# Mutating an antibody Fv against CutA

The target is the divalent-cation tolerance protein CutA.

Target sequence: MTTQFKLIFTTCKDNDEARLLAMALIEKKLAACVNILPAMTSIYIWEGEVAEATEVKLLIKTKADKMNDVFLTLKDLHSYEVPEIQVVDVATGNLAYFNWMDEVLH

Starting Fv, with heavy (HC) and light (LC) chains each numbered sequentially: VH: QVQLVQSGAEVKKPGASVKVSCKASGYILRYYYTHWVRQAPGQGLEWMGWIQALLGLINYAQKVQGRVTMTADTSTSTAYMDLRSLRSDDTAVYYCARGATGGTGDVWGQGTTVTVSS VL: DIVMTQTPLSLSVTPGQPASISCKSSQSLLDEQNDTELYWYLQKPGQPPQLLIYEASNRASGVPDRFSGSGSGTDFTLKISRVEAEDVGIYYCMQNLNKTPTFGQGTKVEIK

Backbone model:
């Protein structure tokens, strides 16, 4: 059982892209809050080799009925052609915080 | 449809200023980078700078630093490039372009010819 | 400034034949995200430039698959597998490392 609230993660090239996406989502009332996590090192396999990159992660706090428009906004503004976008269902949490999210996203 | 439409041709004397406009339609101007690129007669492309209005960020090419001002008016969806202290070697076609990231252009205006002659 | 050098500066091609344009940068164009900040533009006669290739090897939307980009580091190539009349114009490479772009000198492609 989950709430109507979603956490959406996406990865950006740099802080400027992260700020652009975050501010656009807030202005469009598609997110109640966007966290920009400090620059991180990504380690992964690419074309058979271990690769390392410096990237920035966004945590987007939103509601189920905003998700399609969040995806469209990310697709339009993201520098990556195929951006990482992952959705996590919020099972429970602080009711007052959820009420604030509803109010801001209404 | 995404479109950039620029102001008409200008003829100026050395020492004057020119302000070229670039009206965006089909998208929200402040969510994208707007670049300015010029091309002197028979020459290649020369990047002049970009503005990202939402972030309040501006980057000017070193060659025109101090003589150029780039602005954006979100209410009219119009970007502007103001080049001051014009010289004969500023004669060029000036293009605006939109990009999702700084330095790239996926949609271009039609160009504005600026002629600087005495 | 990062200097971009194109060769040749002019190219005459029989219709249907391949064409190849070289672009060399004065330093590596690989960024901290392992993306290569190299772009190709075509400026057809009397038109503004149009984007062909982004990040060295990716075709922009609507660009025919006869155009391909390759290369890494400082050495890049644009290939046209079969040159058509509509491909006439000036081709520019551009680097965008640190969001401060510079263009190559251009390569004029003509049909003979």
């Amino acid at each position: 059982m989950t709430t109507q609230f979603k956490l959406i993660f996406t990865t950006c090239k740099d802080n400027d892209e992260a700020r652009l996406l975050a501010m656009a989502l807030i202005e469009k009332k598609l997110a109640a809050c966007v966290n920009i996590l400090p620059a991180m090192t990504s380690i992964y396999i690419w074309e058979g080799e271990v690769a390392e990159a410096t990237e920035v992660k966004l945590l987007i706090k939103t509601k189920a009925d905003k998700m399609n428009d969040v995806f469209l906004t990310l697709k339009d503004l993201h520098s990556y052609e195929v951006p990482e976008i992952q959705v996590v269902d919020v099972a429970t949490g602080n009711l007052a915080y959820f009420n604030w999210m509803d109010e801001v996203l209404h | 449809q995404v479109q950039l439409v620029q102001s008409g041709a200008e003829v100026k004397k050395p020492g004057a200023s020119v302000k070229v406009s670039c009206k965006a339609s089909g998208y929200i101007l402040r969510y994208y980078y707007t670049h300015w690129v010029r091309q002197a007669p028979g020459q290649g492309l020369e990047w002049m700078g970009w503005i990202q209005a939402l972030l309040g960020l501006i980057n000017y090419a070193q060659k025109v630093q101090g003589r150029v001002t780039m602005t954006a008016d979100t209410s009219t969806s119009t970007a502007y490039m103001d080049l001051r202290s014009l010289r004969s070697d500023d004669t060029a076609v000036y293009y605006c372009a939109r990009g999702a990231t700084g330095g790239t252009g996926d949609v271009w205006g039609q160009g504005t010819t600026v002629t600087v002659s005495s | 400034d990062i200097v971009m050098t194109q060769t040749p500066l002019s190219l005459s091609v029989t219709p249907g034949q391949p064409a190849s344009i070289s672009c060399k940068s004065s330093q590596s164009l690989l960024d901290e995200q392992n993306d290569t900040e190299l772009y190709w533009y075509l400026q057809k006669p009397g038109q503004p430039p149009q984007l062909l290739i982004y990040e060295a090897s990716n075709r922009a939307s609507g660009v025919p698959d006869r155009f391909s980009g390759s290369g890494s580091g400082t050495d890049f190539t644009l290939k046209i597998s079969r040159v058509e009349a509509e491909d006439v114009g000036i081709y520019y490479c551009m680097q965008n490392l640190n969001k401060t772009p510079t263009f190559g000198q251009g390569t004029k492609v003509e049909i003979k």

All structures and binding effects here are computed predictions, not experimental measurements.

Design 1. With HC L54F, HC T101V and LC D31E, predicted affinity decreases. In the parent sequence, HC L54 rests against target L20 and M23, HC T101 grazes target S79, and LC D31 forms a salt bridge with target K13. The variant has no reliable pose, so crowding by the larger phenylalanine is only one possible cause. The parent sequence stays.

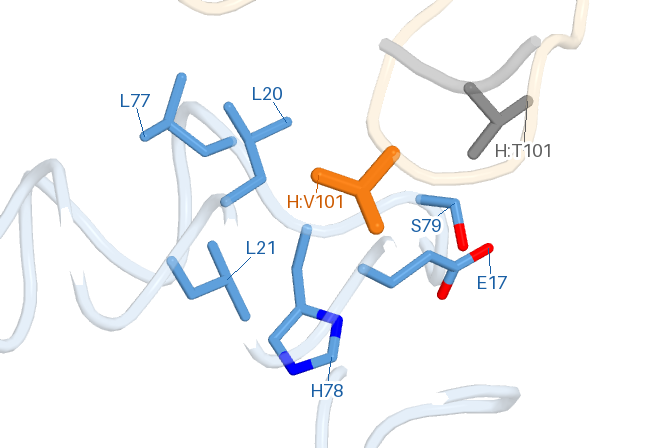
HC T101V near target L20, L77, H78 and S79, with the old side chain gray, the new one orange and target residues blue. These views use one predicted model apiece and draw its polar contacts as dashes; only those that persist from model to model count as bonds in the text.

Design 2. Grafting LC L30V, E37D and K99G onto the parent sequence greatly loosens its predicted grip. Beforehand, LC K99 pairs with target D14 and D16, LC E37 pairs with target K13, and LC L30 has no stable target contact. The new pose is uncertain, but glycine cannot form the lysine's salt bridges, a plausible cost. The mutations are dropped.

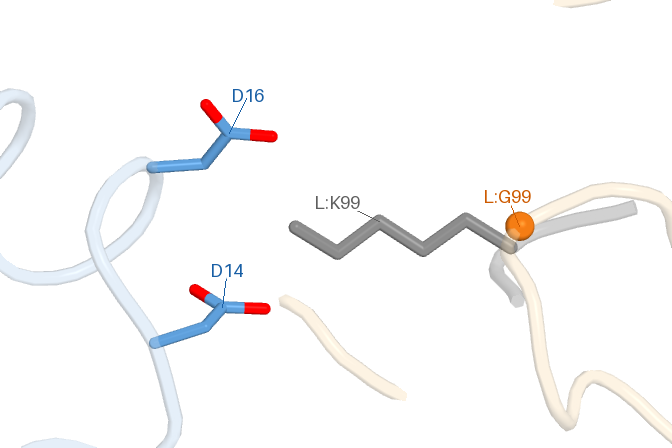
LC K99G beside target D14 and D16, overlaid on the parent pose.

Design 3. The HC Y32R, HC T104N and LC N96D variant looks like a better binder than the parent sequence in the model. HC R32 keeps the tyrosine's packing against target L77 and adds a salt bridge to target D76 and a hydrogen bond to its backbone. The other two sites make no steady target contact before or after, so arginine is the likeliest contributor, though it is not tested alone. All three mutations carry forward.

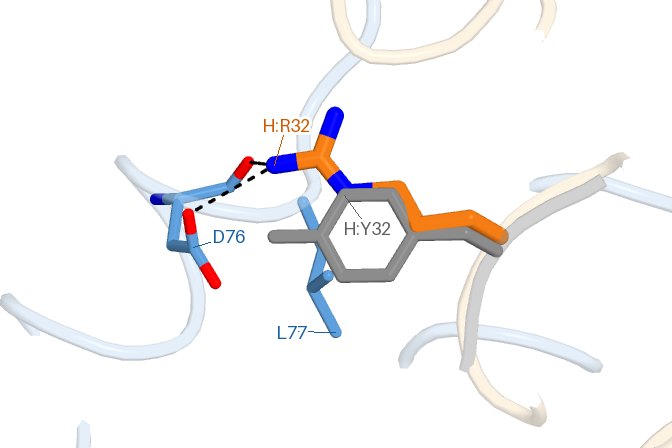
HC Y32R with target D76 and L77.

Design 4. HC Y31W, HC L54Y and LC E32T binding outlook: predicted to be strongly negative. In the parent, HC Y31 lies against target A24, K28 and L77 and hydrogen-bonds to target E27, while HC L54 covers target L20, M23 and A24. LC E32 pairs backbone to backbone with target T54. Larger rings may fit the helical surface poorly, but no dependable pose confirms this. The parent sequence stays.

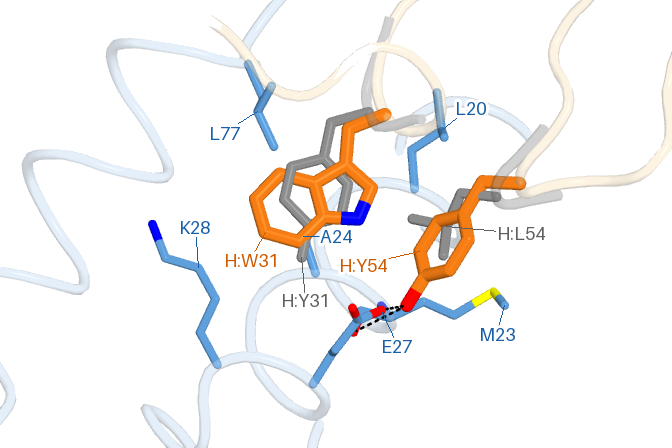
HC Y31W and L54Y with target L20, M23, A24, E27, K28 and L77.

Design 5. Against the target, the HC L54I, LC D31W and LC Y54F variant is predicted to perform far worse than the parent sequence. It removes the LC D31 charge that pairs with target K13 and the hydroxyl of framework residue LC Y54, which hydrogen-bonds to target E81. Isoleucine also reshapes the side chain facing target L20, M23 and A24. Any of these could matter, and the new contacts are unresolved. None is kept.

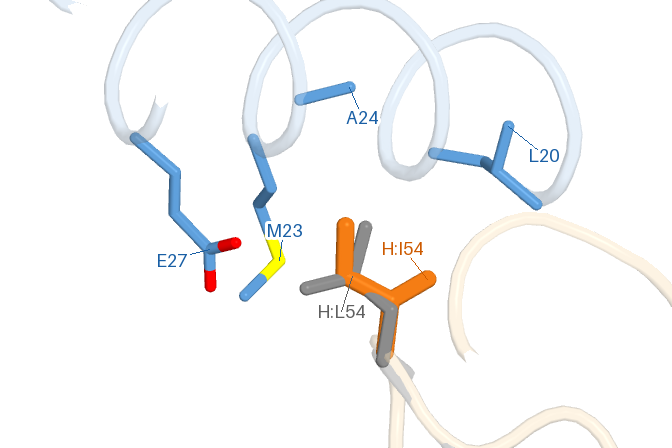
HC L54I near target L20, M23, A24 and E27, overlaid on the parent pose.

Design 6. With HC I28D, L55Q and G103H, affinity is expected to fall sharply. Beforehand, HC L55 sits against target D16, R19 and L20, HC I28 brushes target K28, and HC G103 has no lasting contact. Polar glutamine may be a poor substitute for leucine's packing, although the variant cannot be placed with confidence. The parent sequence stays.

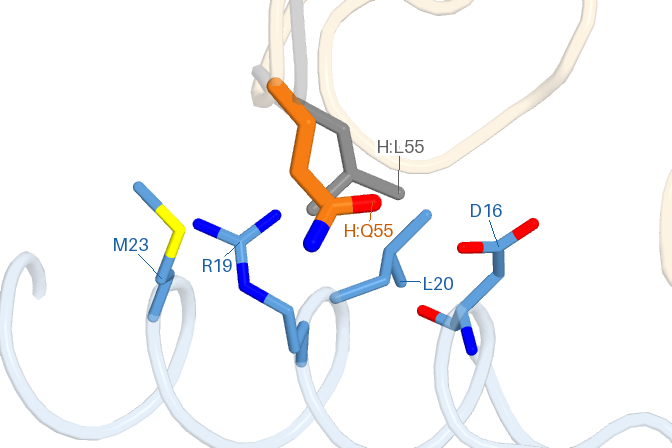
HC L55Q near target D16, R19, L20 and M23, overlaid on the parent pose.

Design 7. Grafting HC T101N, HC N104Y and LC Y54V onto the parent sequence leaves its predicted grip about the same. Where threonine only grazes target S79, HC N101 hydrogen-bonds to the backbone of target D76, L77 and H78 and packs along L77 to S79. HC position 104 remains unengaged. However, LC V54 loses the bond to target E81, HC R32 leaves target L77, and LC E37 loses its salt bridge to target K13. Gains and losses may cancel, and the parent sequence stays.

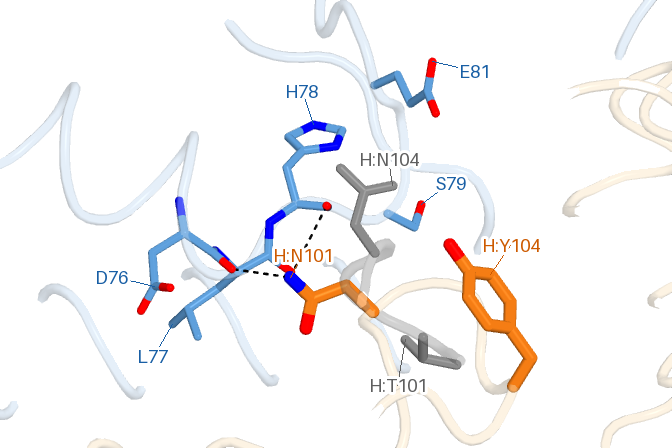
HC T101N and N104Y with target D76, L77, H78, S79 and E81.

Design 8. The HC Y31N, R32N and Q52T variant looks like a much worse binder than the parent sequence in the model. It shortens the HC Y31 ring that meets target A24, K28 and L77, removes the charge paired with target D76, and trims HC Q52, which touches target L20. No reliable pose emerges, but asparagines probably cannot replace that packing and salt bridge. The mutations are dropped.

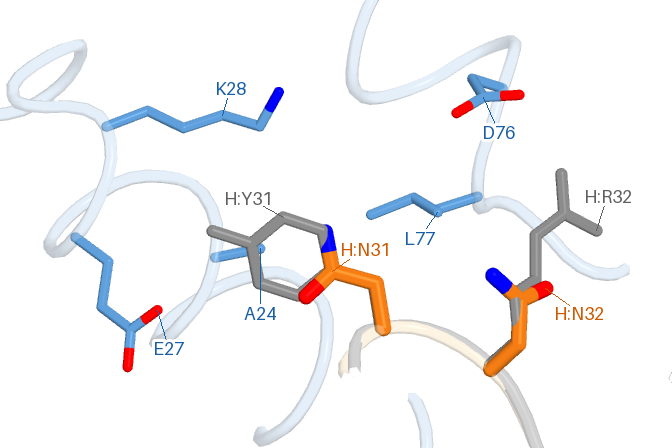
HC Y31N and R32N near target A24, E27, K28, D76 and L77, overlaid on the parent pose.

Design 9. HC R32Y, I58T and G103R binding outlook: predicted to be strongly negative. Of these sites, only HC R32 steadily engages the target in the parent, at D76 and L77. Restoring tyrosine forfeits the salt bridge. That may not explain the whole drop, since the starting design also has tyrosine here and the new pose is uncertain. The parent sequence stays.

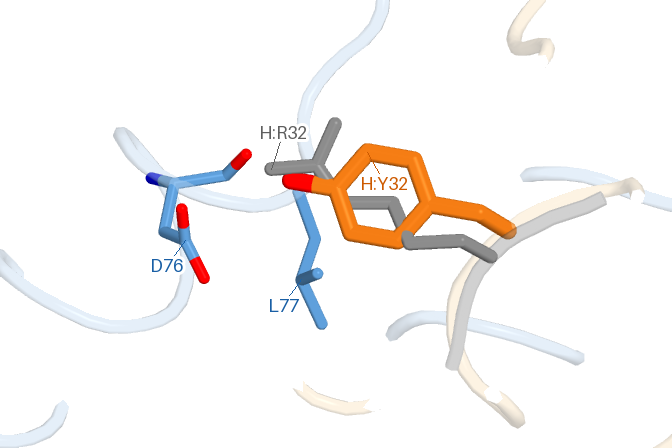
HC R32Y beside target D76 and L77, overlaid on the parent pose.

Design 10. Against the target, the HC G99P, T101S and G103R variant is predicted to perform better than the parent sequence. HC R103 gains packing against target E81, HC S101 lightly touches target H78 as well as S79, and the unchanged HC G102 gains a backbone-to-backbone hydrogen bond with target S79. HC P99, like the glycine before it, has no steady contact but may stiffen CDR-H3 in a useful shape. The outcome also suggests that HC G103R alone does not account for design 9. All three mutations carry forward.

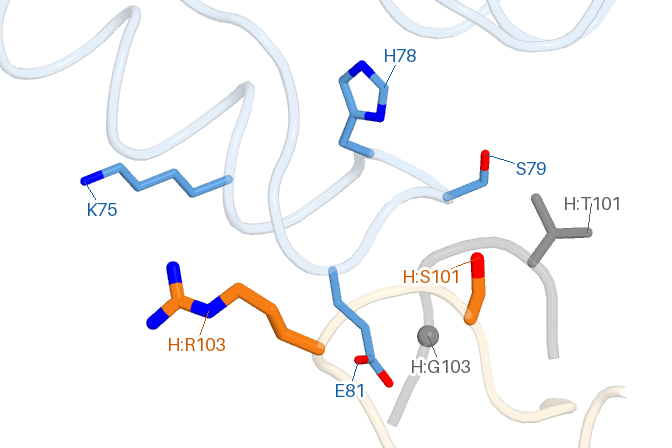
HC T101S and G103R with target K75, H78, S79 and E81.

Design 11. With HC I28T, LC L30V and LC P101V, predicted affinity increases. HC position 28 loses its faint touch on target K28, and neither LC site holds a target contact before or after. The contacts do not explain the gain. All three mutations carry forward, including LC L30V, now a less likely cause of the loss in design 2.

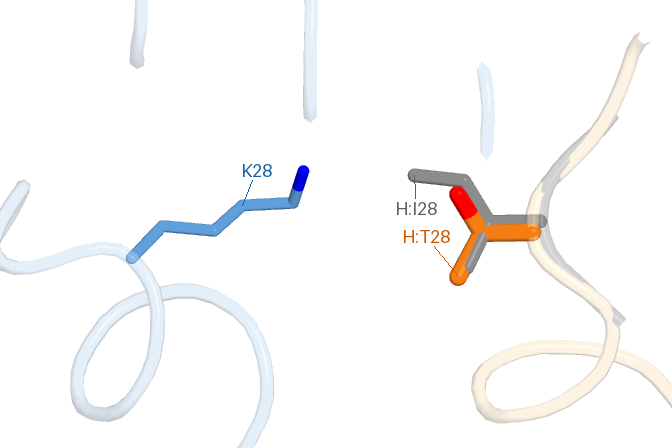
HC I28T beside target K28.

Design 12. Grafting HC L57S, HC G102R and LC E37Y onto the parent sequence greatly loosens its modelled grip. HC R102 still hydrogen-bonds to the target S79 backbone and now packs along S79 to E81. LC Y37 bonds to target K13, which the glutamate no longer holds in the parent, while HC S57 loses a slight touch on target D16. Elsewhere, HC R30 and Y31 gain packing against target E27, but hydrogen bonds from HC R32, LC E32 and LC Q33 to the target backbone at D76, T54 and K13, respectively, disappear. These losses may outweigh the added packing. The parent sequence stays.

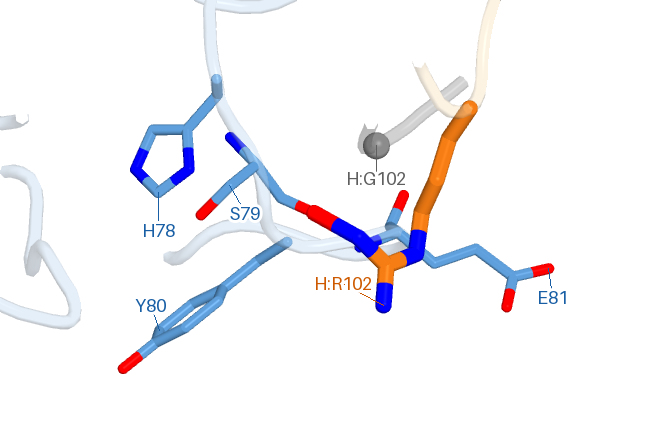
HC G102R with target H78, S79, Y80 and E81.

Design 13. The HC G102W, LC E32M and LC Q33W variant looks like a far worse binder than the parent sequence in the model. All three parent residues hydrogen-bond to the target backbone: HC G102 at S79, LC E32 at T54, and LC Q33 at K13 and T54. Bulky replacements may prevent such a close approach, though the pose is too uncertain to tell. None is kept.

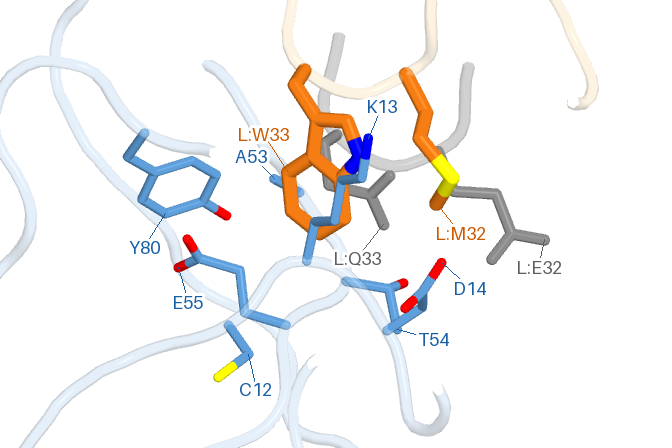
LC Q33W and E32M near target K13, D14, A53, T54 and E55.

Design 14. HC S101R, G102R and R103K binding outlook: predicted to be strongly negative. HC position 102 trades its backbone bond with target S79 for glancing contact with target K75 and H78, and HC R101 merely brushes that histidine. Where HC R103 rests against target K75 and E81, lysine only grazes E81, and LC Y54 also loses packing there. A run of long, positive side chains may unseat the loop. The parent sequence stays.

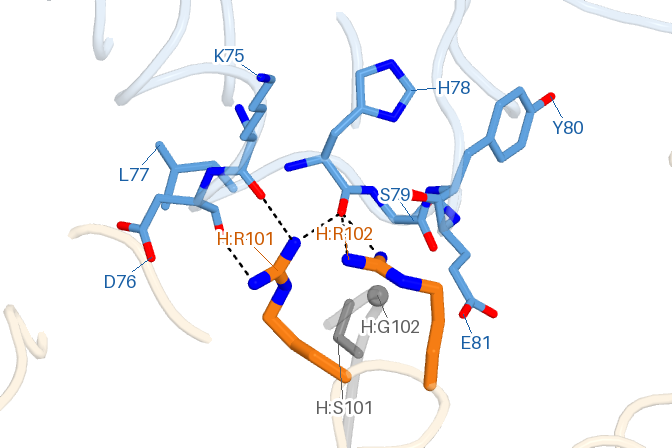
HC G102R and S101R near target K75 through E81, with the parent binder overlaid on the new pose.

Design 15. Against the target, the HC N104K, LC N34Y and LC K99Y variant is predicted to perform far worse than the parent sequence. HC K104 turns a faint contact with target D76 into a salt bridge, and HC R30 gains packing against target E27. However, LC Y34 replaces a hydrogen bond to the target E52 backbone with packing. LC Y99 lies against target D14 and D16 and hydrogen-bonds to D14, but the lysine's salt bridges are gone. The lost polar contacts plausibly matter more than the gains, and the mutations are dropped.

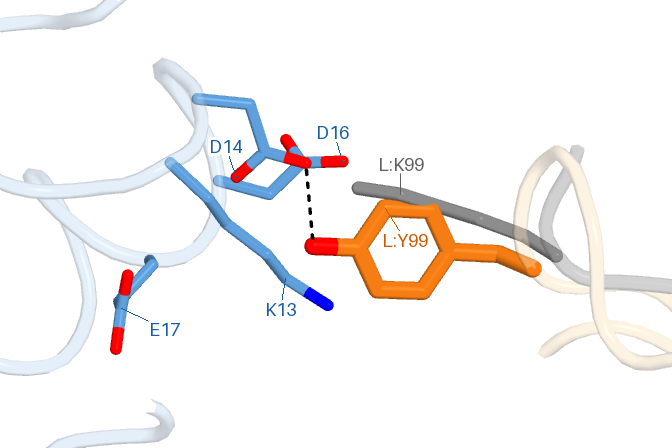
LC K99Y with target K13, D14, D16 and E17.

The best overall is design 11, predicted to bind far better than the start. It carries HC I28T, Y32R, G99P, T101S, G103R and T104N, with LC L30V, N96D and P101V.

Final sequence: VH: QVQLVQSGAEVKKPGASVKVSCKASGYTLRYRYTHWVRQAPGQGLEWMGWIQALLGLINYAQKVQGRVTMTADTSTSTAYMDLRSLRSDDTAVYYCARPASGRNGDVWGQGTTVTVSS VL: DIVMTQTPLSLSVTPGQPASISCKSSQSLVDEQNDTELYWYLQKPGQPPQLLIYEASNRASGVPDRFSGSGSGTDFTLKISRVEAEDVGIYYCMQDLNKTVTFGQGTKVEIK

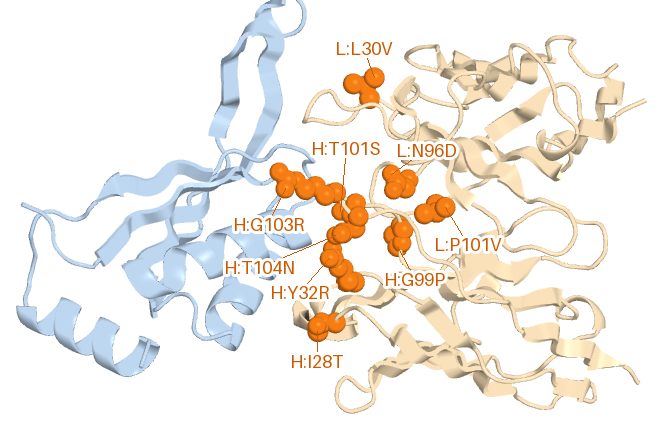
The final complex, with the target pale blue, the binder pale orange and side chains that differ from the start as orange spheres.

Because the mutations come in groups, preferences at single positions are inferences. On the target's helices, the predictions favor leucines at HC 54 and 55 around target L20, and tyrosine at HC 31 against target A24, K28 and L77. They favor positive side chains facing acidic ones: HC R30 at target E27, HC R32 at target D76, and LC K99 at target D14 and D16. HC R103 and LC Y54 meet target E81, although the arginine sits near the like charge of target K75 and the tyrosine can be lost when other contacts are gained.

The predictions also favor preserving hydrogen bonds to the target backbone, with glycine at HC 102 beside target S79 and the polar LC E32, Q33 and N34 along target K13, E52 and T54. They disfavor mutation sets that put bulky residues at these positions, replace the two leucines, or remove the charge of HC R32 or LC K99. Extra packing does not appear to repay the loss of established backbone bonds and salt bridges.